# Shaping a minibinder for a DUF2314 protein

The target is a DUF2314 domain-containing protein from Hyphomicrobiales: MSLRHAGAVLALGLCLTGTPAQADNIVKAPQNDRELAVAAGKAQASLSEFLKTAIPPAPGTGGHAVKVPLRQGGVTEWVWINGLTLKGADTVAGSLGNTPAIVKGFTPGQTIEVKRSEIVDWIYEKNGRMAGGYSVCVLIGRQKGAAGIAELKAAGFACD

The starting design is a 64-residue helical minibinder: MKTAARILLELLFLDWEFYPREGKGKLSEEKEKEYEKRLEEIFDENGVDEKIREQFKSILEALR

Predicted structure:
Amino acid sequence: MSLRHAGAVLALGLCLTGTPAQADNIVKAPQNDRELAVAAGKAQASLSEFLKTAIPPAPGTGGHAVKVPLRQGGVTEWVWINGLTLKGADTVAGSLGNTPAIVKGFTPGQTIEVKRSEIVDWIYEKNGRMAGGYSVCVLIGRQKGAAGIAELKAAGFACD
Amino acid sequence: MKTAARILLELLFLDWEFYPREGKGKLSEEKEKEYEKRLEEIFDENGVDEKIREQFKSILEALR
């Protein structure tokens, strides 16, 4: 005998009281999954730079927000939070603007804390250019095609 | 004074305040009137012409 299991490490276990399958909710179809996963990868790759620009807001920038999951009973609802602050090295906090449409028990103004690894998009504006919003480009491209992408670019998105 | 990008970003956050992303909820008649009033105030304050207002609203709706 000599096998001791390490204690549970749960920086984010509080959102999983009923159903463990939340990790795959945003991946519904191969093409949809691939494109949104690419967008989330872009957001993650540049998240540290974004956070330095957002907390505190760099001069001339505004509208900083991150897209995060709220999980409840096997359902994931993606929401944007703003008013961002850091809570240690791996956690971001922000304010929820309205009551979520699907998950229950959240109120407007409530502080939402999320691990950096769960952030799937970020966005802000500077000098007529929109930075981030990679999932916005994916979703508009699906709903409105090239014309929708052209509208986003005219409004300052890169949508590469 | 505001760029198109900043106006659209403000509209995204207004829309998020009333229509949580990917929640697909419908608003009560009272909330819908409040949303439309605030939307038109942003458009009026920034001198957004009617064609661009339609384009921005179409973007917001497509993201719900």
């Amino acid at each position: 005998m000599s096998l001791r299991h390490a204690g549970a490490v749960l920086a984010l276990g509080l959102c999983l009281t009923g159903t463990p399958a939340q990790a795959d909710n945003i991946v519904k179809a191969p093409q949809n999954d691939r494109e949104l996963a690419v967008a989330a990868g872009k957001a993650q790759a540049s998240l540290s730079e974004f956070l330095k620009t957002a907390i505190p807001p760099a001069p001339g920038t505004g509208g900083h927000a991150v897209k995060v999951p709220l999980r409840q009973g096997g359902v994931t609802e993606w929401v944007w939070i703003n008013g961002l602050t850091l809570k240690g090295a791996d956690t971001v906090a922000g304010s929820l603007g309205n009551t979520p449409a699907i998950v229950k028990g959240f109120t407007p103004g409530q502080t939402i804390e999320v691990k950096r690894s769960e952030i799937v998009d970020w966005i802000y504006e500077k000098n007529g250019r929109m930075a981030g919003g990679y999932s916005v480009c994916v979703l508009i491209g699906r709903q409105k095609g090239a014309a929708g992408i052209a509208e986003l670019k005219a409004a300052g998105f890169a949508c590469d | 004074m505001k760029t198109a990008a900043r106006i659209l970003l403000e509209l995204l956050f207004l829309d998020w305040e009333f229509y949580p992303r990917e929640g697909k909820g419908k608003l009560s008649e009272e909330k819908e009137k409040e949303y439309e009033k605030r939307l038109e105030e942003i458009f009026d304050e920034n001198g957004v012409d009617e064609k661009i207002r339609e384009q921005f609203k179409s973007i917001l709706e497509a993201l719900r």

The binder's first helix lies across target strands bearing W80, I123 and E125, and the loop that follows reaches toward target P100 and A101. Its third helix meets a helical surface that includes target V136, L139, I140 and K144.

All structures and all gains or losses in binding are computed predictions, unchecked by experiment. Each candidate is made from the best design so far, the incumbent, and compared with it. Substitutions always refer to the binder.

## 1. L8H

Can histidine replace L8, a first-helix leucine that only grazes target L152, A155 and F157? The candidate is predicted to bind far worse and has no reliable placement on the target. A polar ring probably suits this hydrophobic patch poorly, however light the original contact looks.

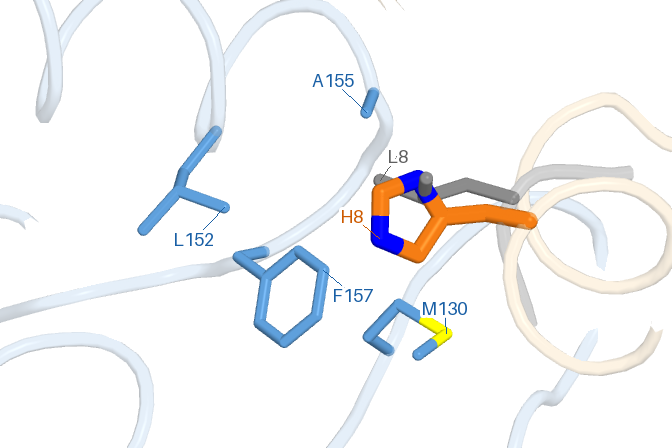
L8H is shown near target M130, L152, A155 and F157, with the old side chain gray, the new one orange and target residues blue. In every panel, a dashed line is a polar contact in that particular model; only those that persist from model to model count as bonds in the text.

## 2. G25I

What happens when loop residue G25, which has no lasting target contact, becomes isoleucine? Predicted binding is improved, and G25I joins the incumbent. I25 brushes target A101 and binder I59 gains target E151, while binder A5 loses its backbone hydrogen bond to target A155 and binder R21 leaves target W80. These mixed changes do not clearly explain the gain.

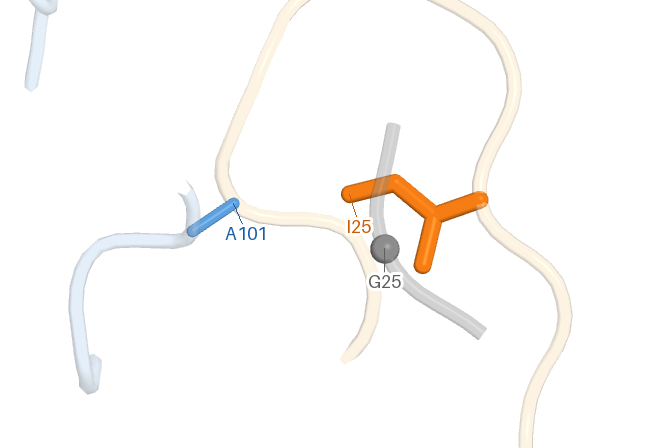
G25I is shown beside target A101.

## 3. W16P

Late in the first helix, W16 rests against target W80; how does proline fare there? It underperforms in silico. The binder shifts, and P16 only skims target N98 and T99. Losing the aromatic surface is a likely cause, and proline, which lacks a backbone NH, may also disturb the helix.

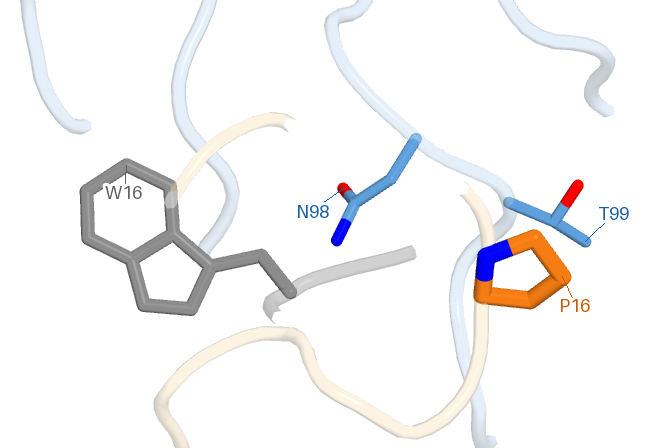
W16P is shown near target N98 and T99, with the old binder laid onto the new pose.

## 4. Y19Q

Does it matter if Y19, a loop residue without a consistent target partner, becomes glutamine? Predicted binding is sharply reduced, and no convincing complex emerges. Interface contacts do not explain this; the ring may help hold the binder's own loop in shape.

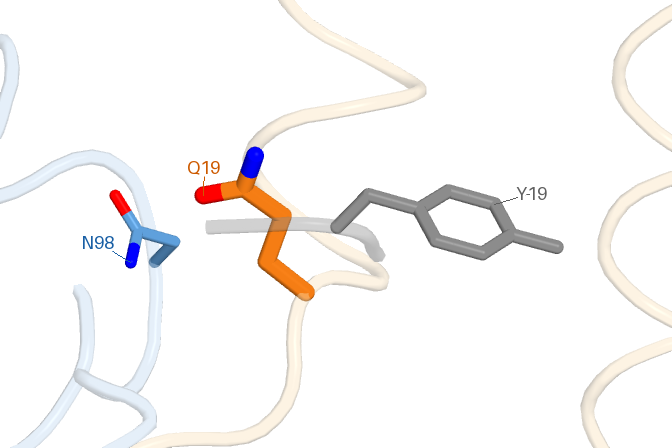
Y19Q is shown near target N98, with the variant laid onto the earlier pose.

## 5. T3S

T3 hydrogen-bonds to target E125 and lies against target G128, so what does serine do in its place? Predicted binding is essentially unchanged, and the incumbent stays. S3 keeps the hydrogen bond but loses the G128 contact, suggesting that threonine's methyl group contributes little.

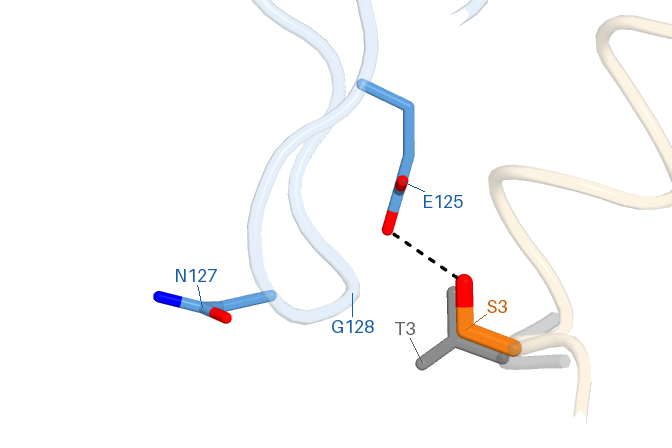
T3S is shown with target E125, N127 and G128.

## 6. R6N

In the first helix, R6 touches target G62 and forms a salt bridge with target E125. Can asparagine take over? This candidate is predicted to bind much worse, with no dependable bound arrangement. The short, neutral amide presumably lacks both the reach and the charge to pair with the glutamate.

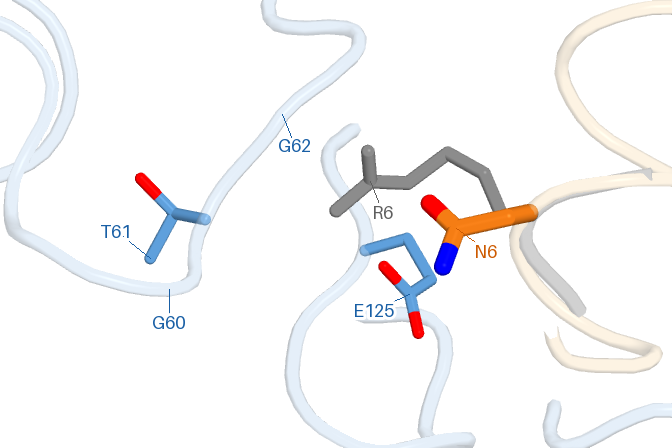
R6N is shown on the earlier pose with target G60, T61, G62 and E125.

## 7. L63I

Near the end of the third helix, L63 nestles against target V136, L139 and I140. Is its isomer, isoleucine, interchangeable with it? The candidate underperforms badly in silico. The binder moves, and I63 retains only target I140. Branching closer to the backbone probably keeps the side chain from covering the patch as leucine does.

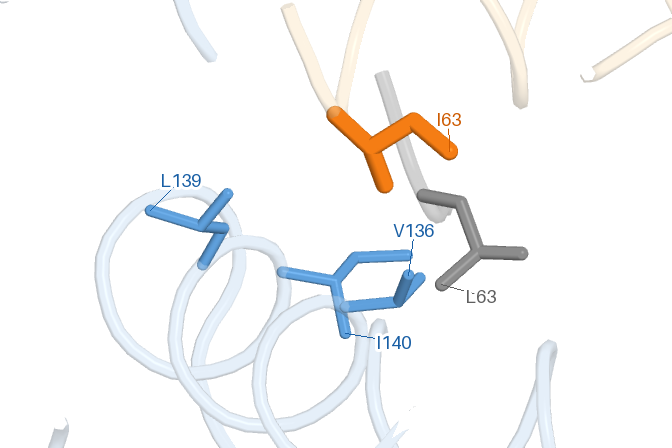
L63I is shown with target V136, L139 and I140.

## 8. A62N

What follows when neighboring A62, which sits against target K144, becomes asparagine? Predicted binding is reduced. N62 hydrogen-bonds to target E151, but the binder repositions, losing the hydrogen bond from its S58 to target K144 and the contact from its I59 to target L152. A small residue seems to let this helix sit more favorably.

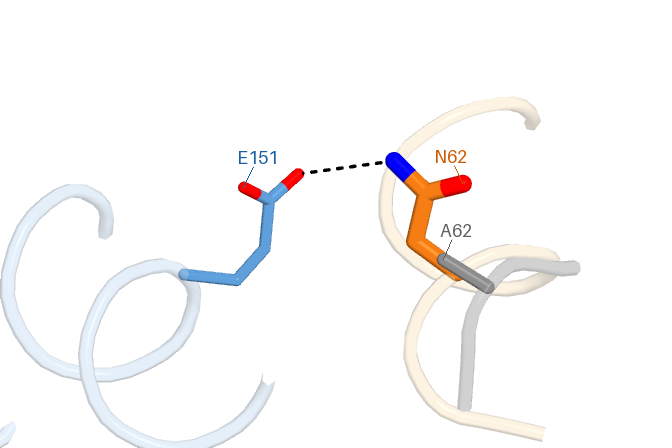
A62N is shown with target E151, with the old binder laid onto the new pose.

## 9. R6K

Would lysine, also positive, serve in place of R6 against target G62 and E125? It is predicted to bind worse, though the drop is smaller than with asparagine. K6 still touches target E125, but the salt bridge and the G62 contact are gone. Charge apparently helps, while arginine's length and broad guanidinium group supply something more.

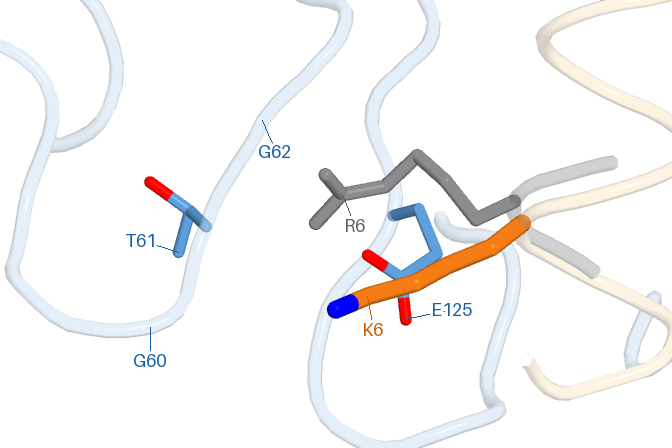
R6K is shown with target G60, T61, G62 and E125.

## 10. L63W

How does tryptophan do at L63, where leucine meets target V136, L139 and I140? Predicted binding is greatly reduced, and the binder cannot be placed with confidence. The indole may be too bulky. Taken with L63I, this suggests that the patch selects for shape as well as hydrophobicity.

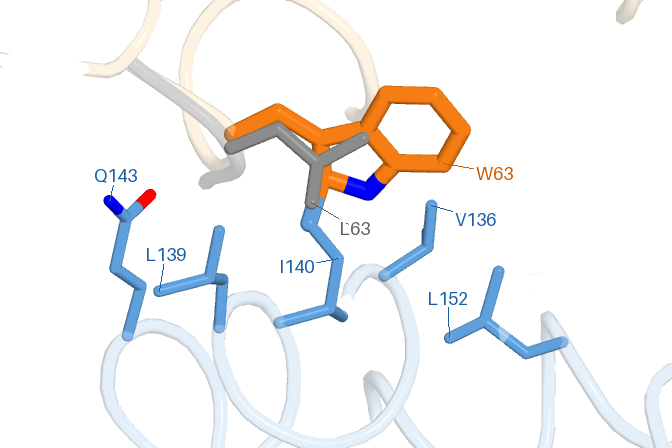
L63W is shown with target V136, L139, I140, Q143 and L152.

## 11. T3S+E22D+I25G

Binder T3 contacts target E125 and G128, binder E22 has no regular partner, and binder I25 brushes target A101. What comes of making them serine, aspartate and glycine? Predicted binding is about the same, so the incumbent remains.

S3 keeps its hydrogen bond, D22 meets target I102 but approaches the like charge of target E77, and G25 loses contact. Binder A5 regains its bond to target A155. Undoing G25I carries no net cost in this company, but the individual effects cannot be separated.

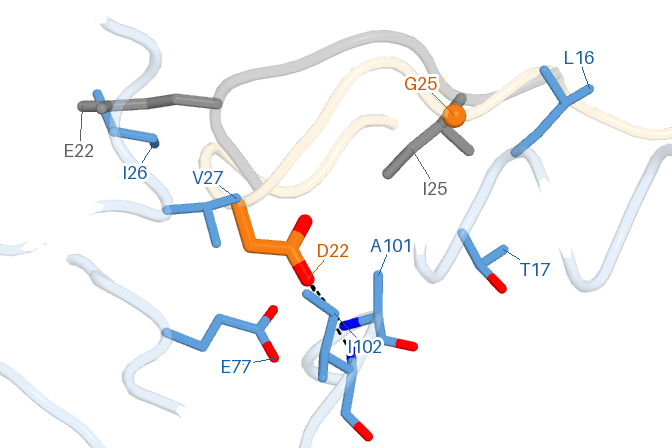
E22D and I25G are shown with target residues including E77, A101 and I102, with the old binder laid onto the new pose.

## 12. R21I+E22D+S58I

Loop residues R21 and E22 lack persistent target contacts, while binder S58 hydrogen-bonds to target K144. What if 21 and 58 become isoleucine and 22 becomes aspartate? The combination is predicted to bind far worse. The binder docks differently, with I21 at target L139, I140 and Q143, D22 at target L139, and I58 disengaged. The lost hydrogen bond and a newly hydrophobic loop could both contribute, though no single substitution can be blamed.

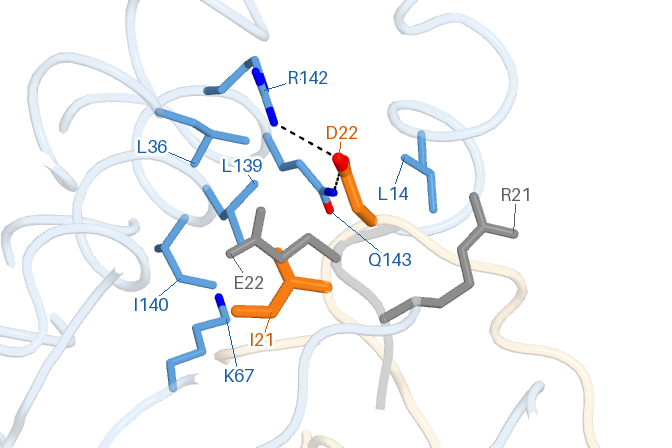
R21I and E22D are shown with target residues including L139, I140, R142 and Q143.

## 13. R21G

Suppose R21, with no stable target contact, is changed on its own to glycine: which way does the prediction go? The candidate outperforms the incumbent in silico and replaces it. G21 makes only a glancing contact with target E77, too little to explain the gain. Glycine may let the loop adopt a more comfortable backbone conformation.

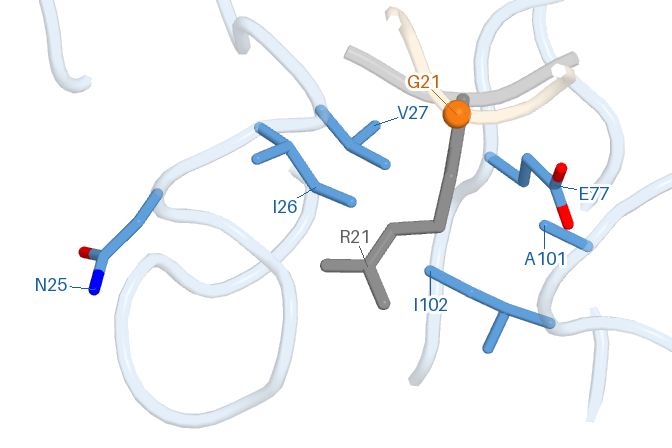
R21G is shown with target residues including E77, A101 and I102.

## 14. L12I

First-helix residue L12 lightly touches target F157; does isoleucine make a difference? Predicted binding is reduced. I12 keeps that light touch, but binder W16 loses target V136. The β-branched side chain, less suited to helices, may subtly alter the packing one turn away.

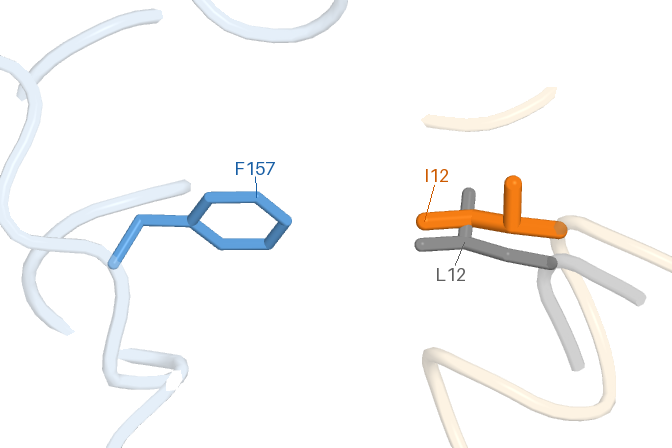
L12I is shown beside target F157.

## 15. W16P

With G21 in the loop, binder W16 lies against target W80 and V136. How does proline fare in this setting? It is predicted to bind far worse. The binder slides, and P16 holds no target contact. Binder F13 picks up target W80, as in the earlier proline candidate, but apparently cannot make up for the missing indole or a distorted helix.

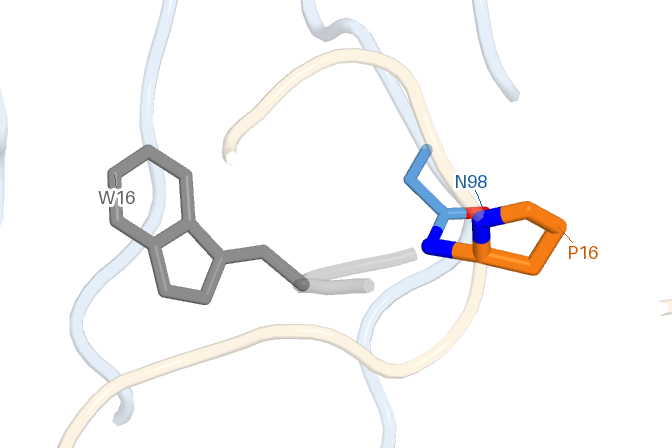
W16P is shown near target N98, with the old binder laid onto the new pose.

## 16. F13L+K31M+R38K

Binder F13 covers target G63 and A65, while K31 and R38 in the binder's second helix have no steady partners on the target. What do leucine, methionine and lysine bring, respectively? Predicted binding is improved, and all three enter the incumbent.

L13 keeps only target G63, and M31 grazes target N98. Binder A5 recovers its backbone bond to target A155, and binder L9 and W16 gain target E125 and I123, respectively, although binder P20 and I59 give up contacts. The first helix may seat better, but the credit belongs to the set.

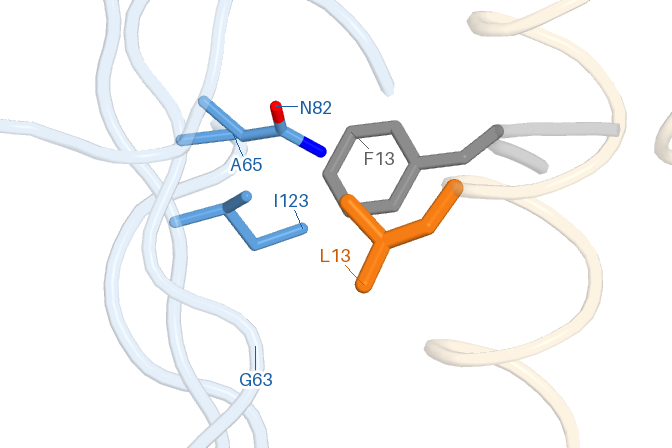
F13L is shown with target G63, A65, N82 and I123.

## 17. L12R

L12 now skims target I123 and F157; can arginine occupy that spot? This candidate underperforms severely in silico and yields no trustworthy pose. A long, charged side chain is probably costly beside these nonpolar residues, where it would shed water without a compensating partner.

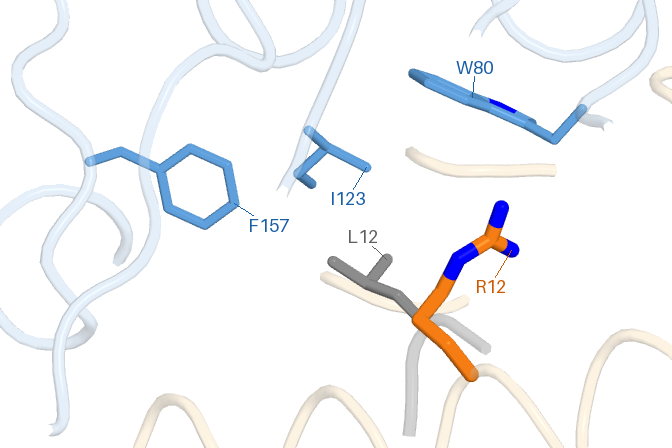
L12R is shown with target W80, I123 and F157.

## 18. E17D

The backbone of binder E17 hydrogen-bonds to that of target N98. What does shortening the side chain to aspartate do? The candidate is predicted to bind worse. D17 forms a salt bridge with target K67 and a hydrogen bond with target W80, but the binder is displaced, and its A5, L8 and L13 lose their links to target A155, F157 and G63, respectively. The new polar bonds seem not to repay those losses.

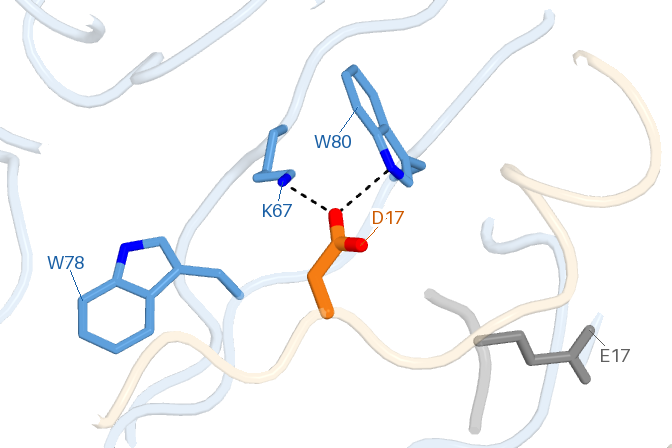
E17D is shown with target K67, W78 and W80, with the old binder laid onto the new pose.

## What this target wants

The best design carries F13L+R21G+G25I+K31M+R38K. It has a confidently modelled interface and is predicted to bind far better than the start.

Its sequence is: MKTAARILLELLLLDWEFYPGEGKIKLSEEMEKEYEKKLEEIFDENGVDEKIREQFKSILEALR

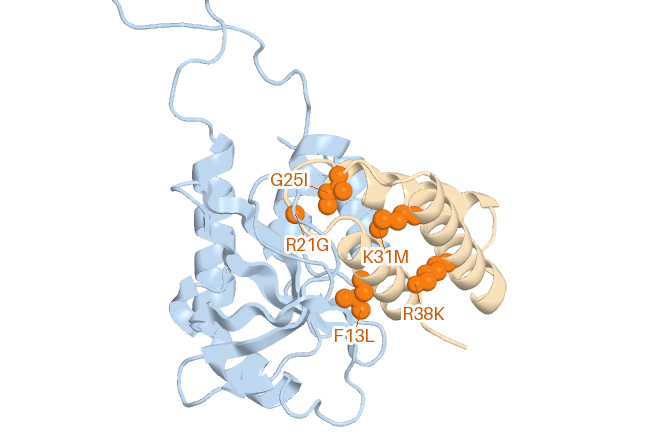
The final complex is shown with the target pale blue, the binder pale orange and the side chains that differ from the start as orange spheres.

In the binder's first helix, the predictions favor arginine at 6 to pair with target E125, supported by the hydroxyl of threonine or serine at 3. They also favor a hydrophobic face, with leucines at 8 and 12 near target F157 and tryptophan at 16 against target W80, I123 and V136. Binder L9 contacts the target broadly, though it is never varied. Leucine at 13 is supported only together with M31 and K38.

In the third helix, the favored residues are leucine at 63 for target V136, L139 and I140, and a small alanine at 62, with binder S58 bonding to target K144 and binder I59 meeting target I140 and L152. The loop does best with tyrosine at 19 and glycine at 21, while the benefit of isoleucine at 25 may depend on its neighbors.

The predictions argue against polar or charged residues at 8 and 12, proline at 16, isoleucine at 12 or 63, and extra bulk at 63. They also disfavor new polar bonds that come with a displaced binder, as with aspartate at 17 and asparagine at 62.